# Reading an antibody interface with a Campylobacter DUF448 protein

The starting design is an antibody Fv whose heavy and light loops sit against the strands and neighbouring segments of its target, a predicted nucleic-acid-binding protein (DUF448 domain) from Campylobacter. Every structure and binding effect described here is computed, not measured.

Target sequence: MNKFHKPIRMCVVCKGRFFQKELFKFGSINGEITPNPKNIRSFYICNECINKDKKDLKKPLSRFSKNSVNLKEMLANG

Starting design: VH: QVQLVQSGAEVKKPGSSVKVSCKASGGTYNYYLVHWVRQAPGQGLEWMGIISMTSGDTYYNQRFKGRVTITADESTSTAYMELSSLRSEDTAVYYCAREDTGYGAPTAMSVWGQGTLVTVSS VL: DIVMTQTPLSLSVTPGQPASISCRSSQSLLDDLGETLLHWYLQKPGQSPQLLIYEVSNRFSGVPDRFSGSGSGTDFTLKISRVEAEDVGVYYCMQSVDPPVTFGQGTKLEIK

Co-folded model of the target and the binder:
Amino acid sequence: MNKFHKPIRMCVVCKGRFFQKELFKFGSINGEITPNPKNIRSFYICNECINKDKKDLKKPLSRFSKNSVNLKEMLANG
Amino acid sequence: QVQLVQSGAEVKKPGSSVKVSCKASGGTYNYYLVHWVRQAPGQGLEWMGIISMTSGDTYYNQRFKGRVTITADESTSTAYMELSSLRSEDTAVYYCAREDTGYGAPTAMSVWGQGTLVTVSS
Amino acid sequence: DIVMTQTPLSLSVTPGQPASISCRSSQSLLDDLGETLLHWYLQKPGQSPQLLIYEVSNRFSGVPDRFSGSGSGTDFTLKISRVEAEDVGVYYCMQSVDPPVTFGQGTKLEIK
């Protein structure tokens, strides 16, 4: 199995394991998080964690962005 | 304190099928995965597959390809494992096991059912 | 499939003495997020397996502190600092990094 076809991935926020279909896909470009990335390394966030407040997401997402983000709002605009 | 309660022991003839149930009770009902693991008499543990209780997505050990079907009924918190075309080598205790997906939860099977003995004999 | 190899396969220990069980994997157990998904289970006689240690070194709730796990890469160890009668059973290592999930062969611990 190659790493692009793993059926189960870890949510970067809670570290829980989910089927990839159950997760929201993101990438990071120049410290800016973007939904549904193309041709860049992806990370995944589960549905429960997508709905967390900015303050609860700041630390778990710090390696991908230096700014607090509202993931729910980001997905709504994408 | 989540508990997994499995259906009772079964005696089956070769060529038939068996369906084992695994009902979760107690605790909170968050996202979780249910694994199925079997153990032949005097032998080690063999992983059969996994299901998401929320999405119904499954992944099977290729060793059982075509013979195992895992399903879930989220409304009753019950997972099922069906093994078809039974052989004597399928005589084993069949376990279900839960992996929670919350923050701080182990990335491992932390709650196990009591096991279901399936005996396949002619 | 990731092969998990345990040594020894059998261990006879005098109560109060230490015990050590080795587990080796055929490849790295590191996931995409830098977590090492190696776990230890105990199956006491007549019982279902129970989780002891998860992610190399984290004791599961209710597990006595005489149990400890260590290791990295492909080499892992479970240690019991002072074996007690209730520790009798079969110990399994398990990887969950890549399906199929695989277990070691088991190490039977008996009291001498």

Numbering runs sequentially along each chain rather than following an antibody scheme. Target Arg17 forms a salt bridge with heavy Glu99 and a hydrogen bond with the backbone of light Ser96. Heavy Tyr31 and Thr101 rest against target Phe18, while heavy CDR2 covers target Phe19, Lys21 and Glu22. The light loops also meet the target between Lys6 and Lys15.

Each candidate makes one replacement in the parent, the best design so far. A replacement is carried forward only if it improves on that parent.

## Light p.Ser96Asp

Q: Would the light p.Ser96Asp candidate be predicted to bind less well than the parent?

A: No, about as well. Aspartate keeps this CDR3 position's backbone hydrogen bond to target Arg17 and adds packing and a salt bridge there. Meanwhile, light Pro99 loses contact with target Pro7, which may offset the gain.

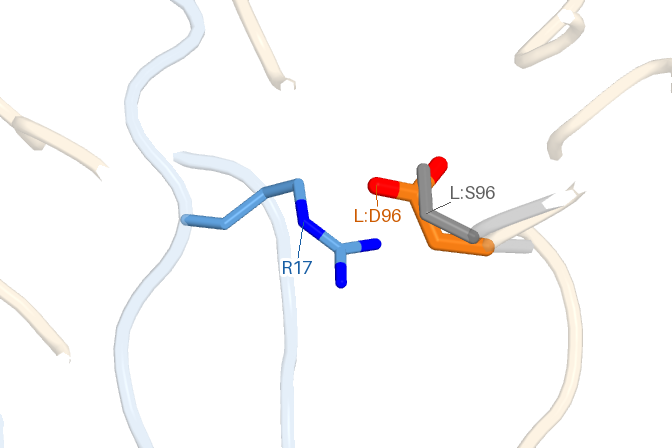
Light p.Ser96Asp beside target Arg17, with the old side chain gray, the new one orange and the target blue. Here and below, any dashes link polar atoms that lie close in one sampled model; some don't hold up in repeat predictions, and the text doesn't count them.

## Heavy p.Tyr31Phe

Q: Is the antibody expected to bind better with heavy p.Tyr31Phe?

A: No, about the same. Either ring in this CDR1 position lies against target Phe18, suggesting that the tyrosine hydroxyl contributes little.

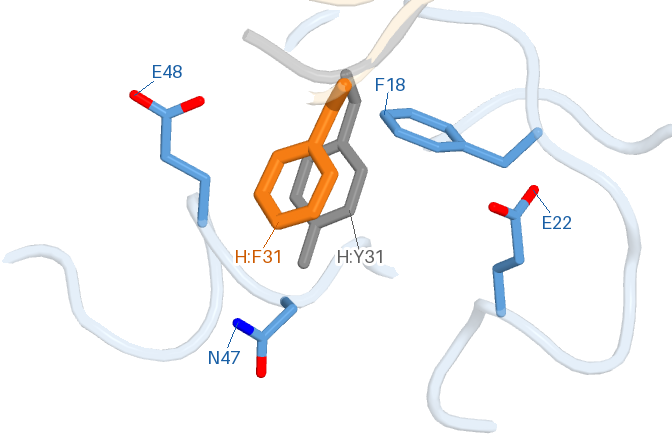
Heavy p.Tyr31Phe with target Phe18, Glu22, Asn47 and Glu48.

## Heavy p.Ser52Asp

Q: True or false: the heavy p.Ser52Asp candidate is predicted to bind less tightly than the parent.

A: True, its predicted binding is weaker. The CDR2 serine touches target Phe19 and hydrogen-bonds to target Glu22. The candidate has no reliable modelled placement, but a larger, negative side chain plausibly fits poorly beside that glutamate.

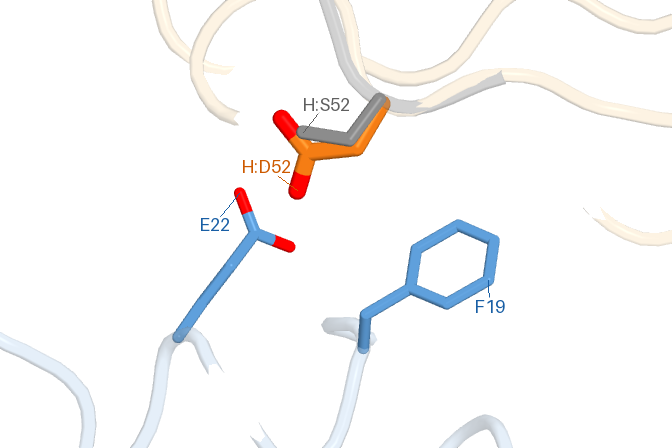
Heavy p.Ser52Asp laid onto the parent's pose, with target Phe19 and Glu22.

## Heavy p.Thr101Gln

Q: Could heavy p.Thr101Gln weaken the modelled interaction?

A: Unlikely; it is predicted to strengthen it. Threonine in this CDR3 position rests against target Gly16, Arg17 and Phe18. Glutamine keeps the Phe18 contact and hydrogen-bonds to the backbone of Arg17. Its length probably places the amide well against this target strand. The candidate becomes the parent.

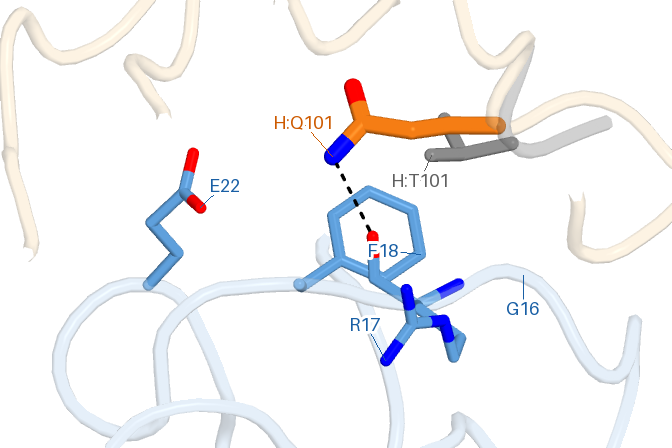
Heavy p.Thr101Gln with target Gly16, Arg17, Phe18 and Glu22.

## Heavy p.Asp57Glu

Q: Does heavy p.Asp57Glu hurt predicted binding?

A: No, it helps. Both acids touch target Phe19 and form a salt bridge with target Lys21, but aspartate also sits near the negative charge of target Glu22. Glutamate's extra methylene seems to preserve the attraction while easing that repulsion. This replacement joins heavy Gln101 in the parent.

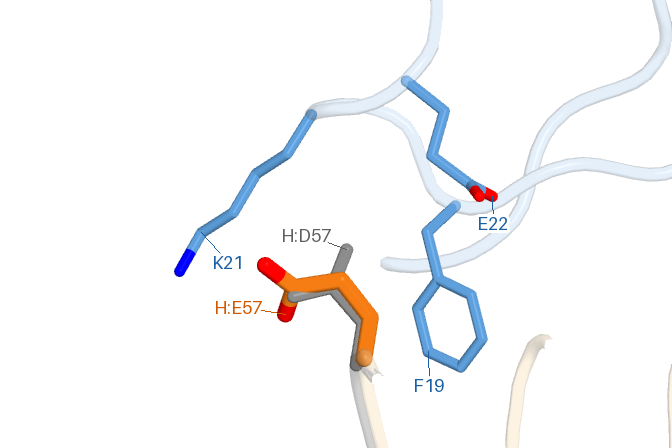
Heavy p.Asp57Glu with target Phe19, Lys21 and Glu22.

## Heavy p.Glu99Trp

Q: Is the heavy p.Glu99Trp candidate predicted to be worse at binding than the parent?

A: Yes, far worse. The replacement removes the CDR3 acid that pairs with target Arg17, and no dependable pose emerges. The lost charge, the bulky indole or both could be responsible.

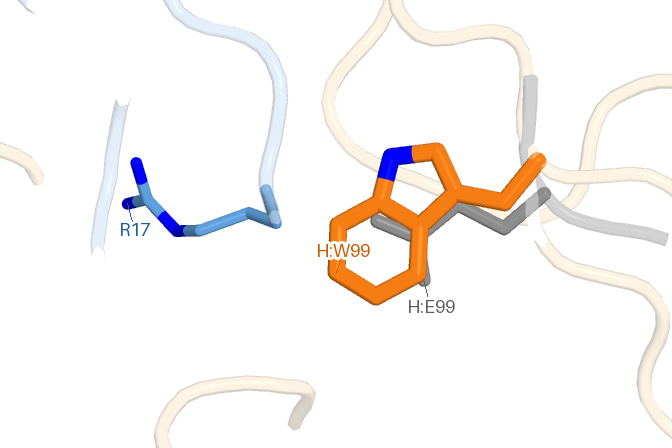
Heavy p.Glu99Trp with target Arg17.

## Light p.Pro99Tyr

Q: Would the light p.Pro99Tyr candidate be expected to bind less well than the parent?

A: Yes, much less well. Tyrosine trades proline's contact with target Pro7 for packing against target Ile8 and a hydrogen bond to target Arg17. Elsewhere, light Asp31 and Leu37 lose contact with target Met10, and heavy Tyr29 loses its hydrogen bond to target Glu48. Accommodating the large ring may shift the wider interface.

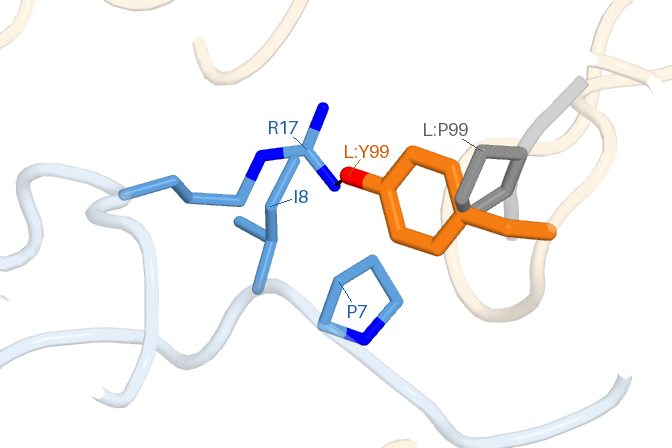
Light p.Pro99Tyr with target Pro7, Ile8 and Arg17.

## Light p.Ser96Leu

Q: Does computed binding improve with light p.Ser96Leu?

A: No, it stays about the same. The backbone hydrogen bond to target Arg17 gives way to packing against that residue. Heavy Leu33 gains contact with target Phe19, while light Asp31 leaves target Met10 and light Asp32 loses its salt bridge to target Arg9. These changes appear to balance.

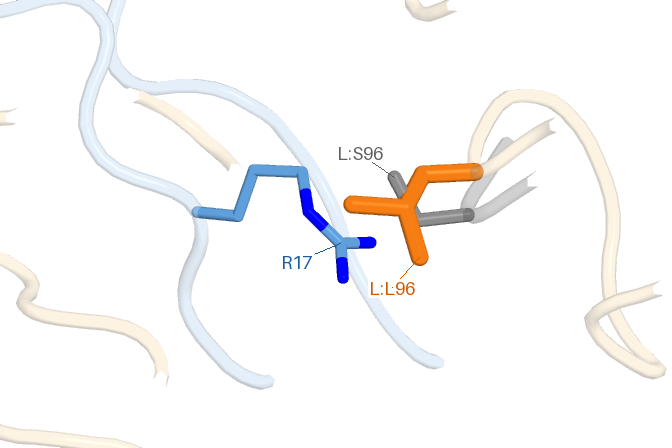
Light p.Ser96Leu with target Arg17.

## Light p.Asp32Asn

Q: True or false: the light p.Asp32Asn candidate is modelled as binding less tightly than the parent.

A: True, less tightly. In the parent, this CDR1 aspartate forms salt bridges with target Lys6 and Arg9, whereas neutral asparagine makes no lasting target contact. Losing those bridges may matter, although the cost could depend on what takes the acid's place.

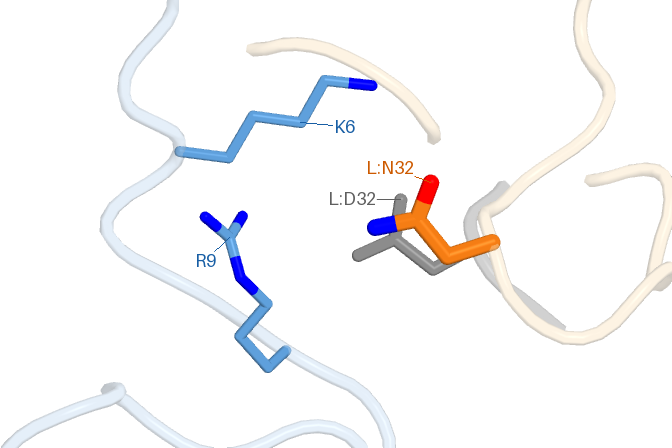
Light p.Asp32Asn with target Lys6 and Arg9.

## Heavy p.Ser55Asn

Q: Could heavy p.Ser55Asn weaken the predicted interaction?

A: Yes, it likely weakens it greatly. This CDR2 serine nestles against target Glu22 and hydrogen-bonds to it. Asparagine can also donate hydrogen bonds, so its size or geometry may be the obstacle, but its placement is too uncertain to tell.

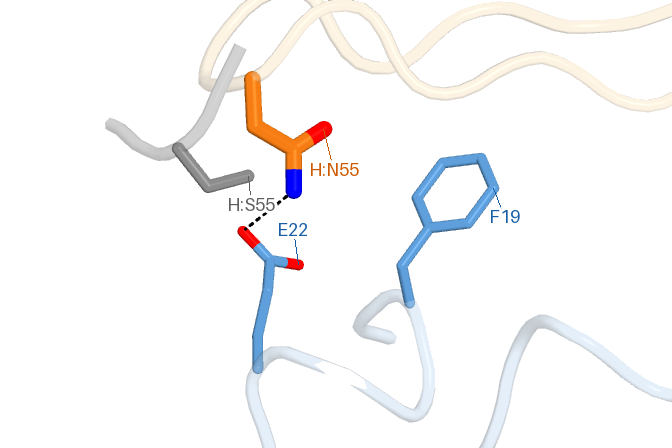
Heavy p.Ser55Asn with target Phe19 and Glu22.

## Light p.Asp32Leu

Q: Does light p.Asp32Leu hurt computed binding?

A: No, it is essentially unchanged. Leucine gives up the salt bridges to target Lys6 and Arg9 and only grazes target Arg9 and Arg63. Charge is therefore apparently dispensable here, and the contacts do not explain why leucine fares better than asparagine.

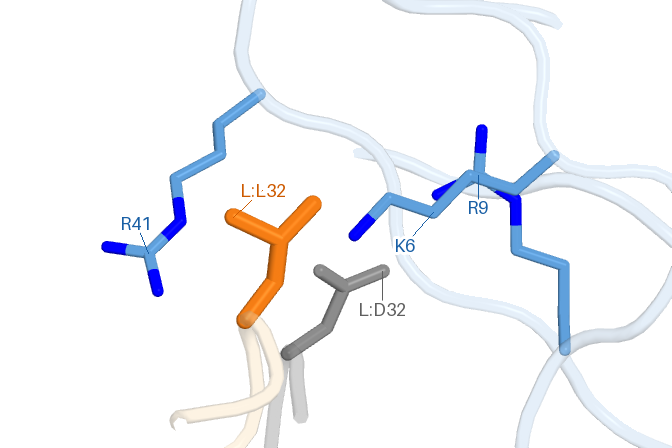
Light p.Asp32Leu with target Lys6, Arg9 and Arg41.

## Heavy p.Thr58His

Q: Is the heavy p.Thr58His candidate expected to be worse at binding than the parent?

A: No, it is equivalent. Both residues merely brush target Phe19, suggesting a peripheral role for this CDR2 position. Heavy Leu33 gains contact with the same ring, without evident benefit.

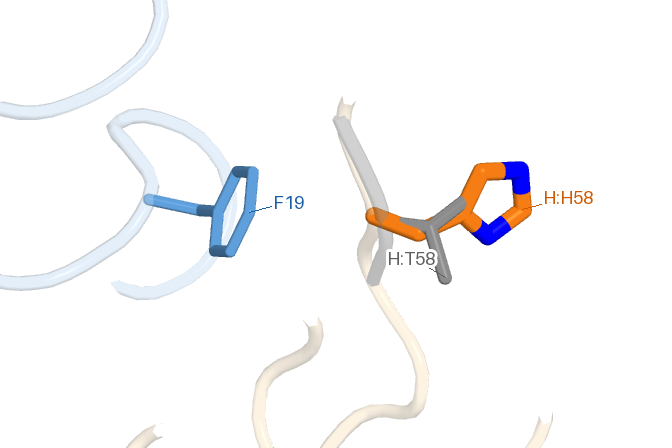
Heavy p.Thr58His with target Phe19.

## Heavy p.Ser52Asn

Q: Would the heavy p.Ser52Asn candidate be predicted to bind less well than the parent?

A: Yes, far less well. Serine fits against target Phe19 while hydrogen-bonding to target Glu22, but the asparagine candidate cannot be placed with confidence. Since both an acid and a neutral amide fare poorly here, limited room is a likelier shared cause than charge.

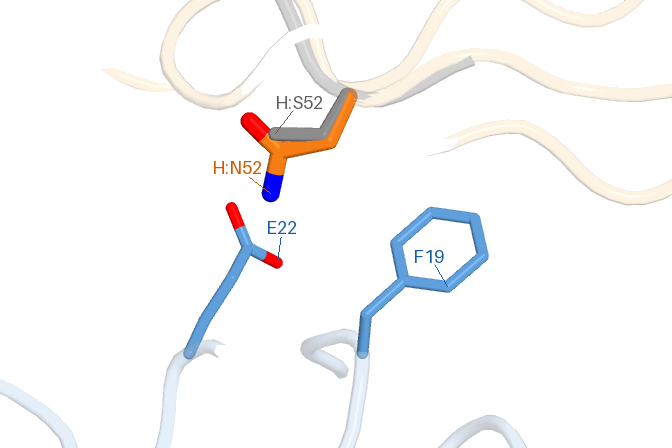
Heavy p.Ser52Asn laid onto the parent's pose, with target Phe19 and Glu22.

## Heavy p.Gln101Leu

Q: Is the antibody predicted to bind better with heavy p.Gln101Leu?

A: No, much worse. Glutamine touches target Phe18 and hydrogen-bonds to the backbone of target Arg17. Leucine's side chain cannot make such a bond, and the candidate yields no trustworthy pose. Hydrophobic bulk seems a poor substitute for a well-placed polar group.

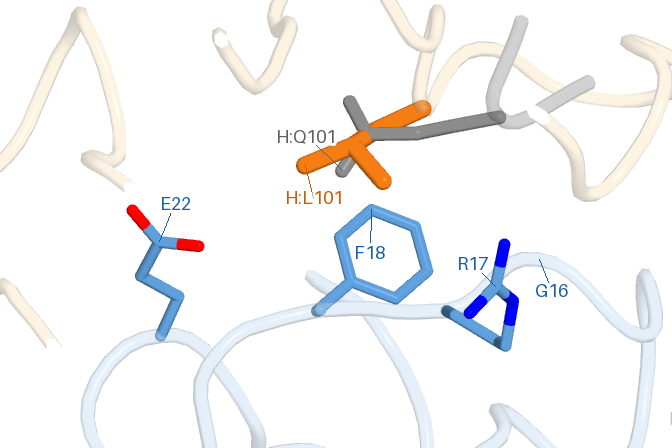
Heavy p.Gln101Leu with target Gly16, Arg17, Phe18 and Glu22.

## Heavy p.Tyr31Arg

Q: True or false: the heavy p.Tyr31Arg candidate is expected to bind less tightly than the parent.

A: False; it is predicted to bind more tightly. In the current parent, tyrosine leans on target Glu48. Arginine lies against both target Phe18 and Glu48 and forms a salt bridge with the latter, plausibly supplying an attraction that neither tyrosine nor phenylalanine can.

Heavy Tyr103 also gains a backbone-to-backbone hydrogen bond with target Cys14, while heavy Tyr29 loses its bond to target Glu48 and light Leu37 leaves target Met10. The candidate becomes the parent, retaining heavy Glu57 and Gln101.

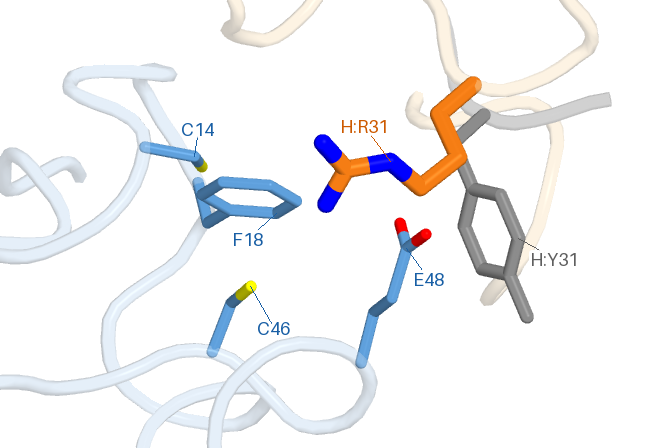
Heavy p.Tyr31Arg with target Cys14, Phe18, Cys46 and Glu48.

## Light p.Pro99Leu

Q: Could light p.Pro99Leu weaken the computed interaction?

A: Unlikely; it is expected to stay similar. Leucine keeps the contact with target Pro7 and also reaches target Ile8. This CDR3 position seems to accommodate an aliphatic side chain more readily than tyrosine's ring.

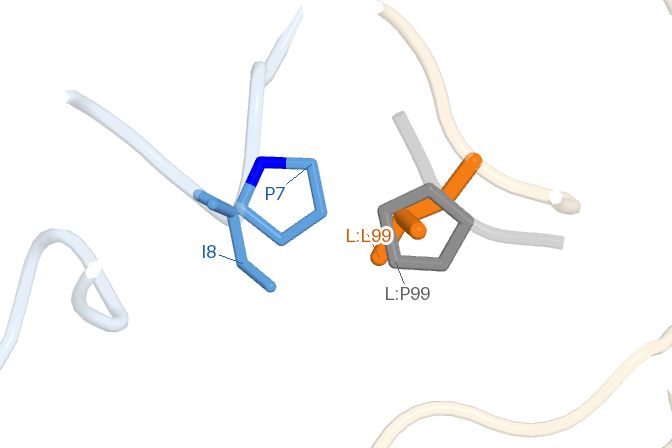
Light p.Pro99Leu with target Pro7 and Ile8.

## Light p.Leu33Ile

Q: Does light p.Leu33Ile hurt modelled binding?

A: No, it is essentially unchanged. Both isomers cover target Met10 and Val12 from light CDR1, and isoleucine also touches target Lys15. This hydrophobic patch appears to accept either branching pattern.

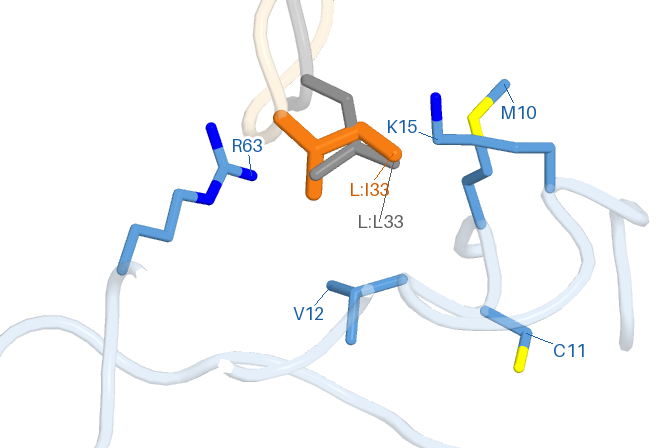
Light p.Leu33Ile with target Met10, Cys11, Val12, Lys15 and Arg63.

## Heavy p.Gln101Asn

Q: Is the heavy p.Gln101Asn candidate predicted to be worse at binding than the parent?

A: Yes, it is worse. Asparagine retains both the hydrogen bond to the target Arg17 backbone and the contact with target Phe18. Heavy Leu33 gains packing against target Arg17 and Phe19, and the light Leu33 backbone bonds to target Arg63. However, heavy Tyr103 loses its backbone bond with target Cys14. The shorter amide may make heavy CDR3 shift to reach its partner.

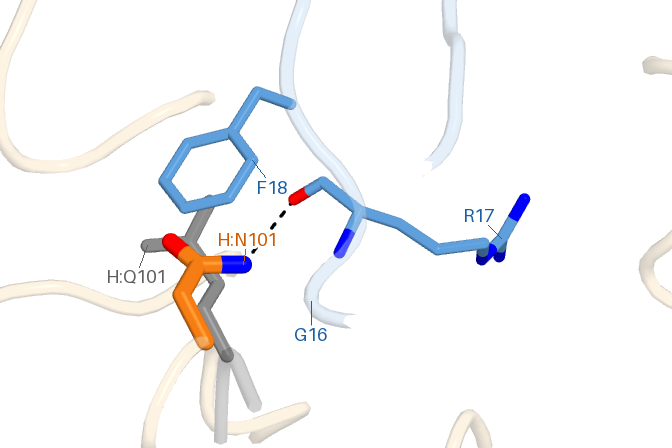
Heavy p.Gln101Asn with target Gly16, Arg17 and Phe18.

## The resulting design

The best design combines heavy p.Tyr31Arg, p.Asp57Glu and p.Thr101Gln with an unchanged light chain. It is predicted to bind far better than the start, with moderate confidence in the modelled interface.

Final sequence: VH: QVQLVQSGAEVKKPGSSVKVSCKASGGTYNRYLVHWVRQAPGQGLEWMGIISMTSGETYYNQRFKGRVTITADESTSTAYMELSSLRSEDTAVYYCAREDQGYGAPTAMSVWGQGTLVTVSS VL: DIVMTQTPLSLSVTPGQPASISCRSSQSLLDDLGETLLHWYLQKPGQSPQLLIYEVSNRFSGVPDRFSGSGSGTDFTLKISRVEAEDVGVYYCMQSVDPPVTFGQGTKLEIK

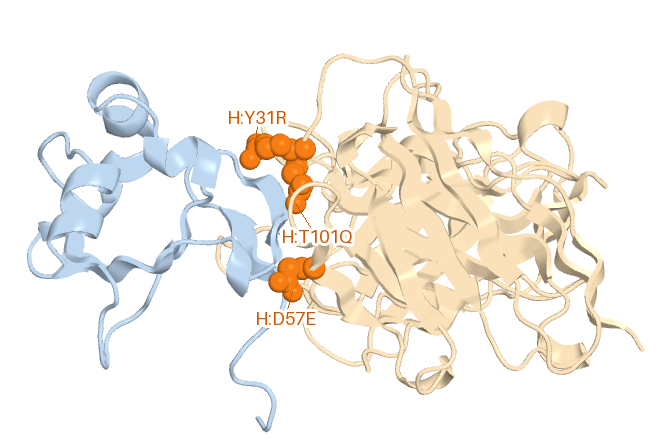
The whole final complex, with the target pale blue, the antibody pale orange and side chains that differ from the start as orange spheres.

## What this target wants from a binder

The predictions favor complementary charges on the heavy chain: arginine at 31 for target Glu48, glutamate at 57 for target Lys21, and glutamate at 99 for target Arg17. They also favor polar side chains of particular sizes. Glutamine at heavy 101 bonds to the target Arg17 backbone and outperforms threonine, asparagine and leucine, while small serines at heavy 52 and 55 suit target Glu22.

The light chain appears more tolerant. Leucine or isoleucine at 33 covers target Met10 and Val12, proline or leucine at 99 meets target Pro7, and serine, aspartate or leucine serves at 96. At light 32, aspartate and leucine are comparable.

The predictions argue against enlarging the serines at heavy 52 and 55, putting tryptophan at heavy 99 or tyrosine at light 99, and using asparagine at light 32. They favor judging a replacement across the whole interface, because a new local contact can come with losses elsewhere.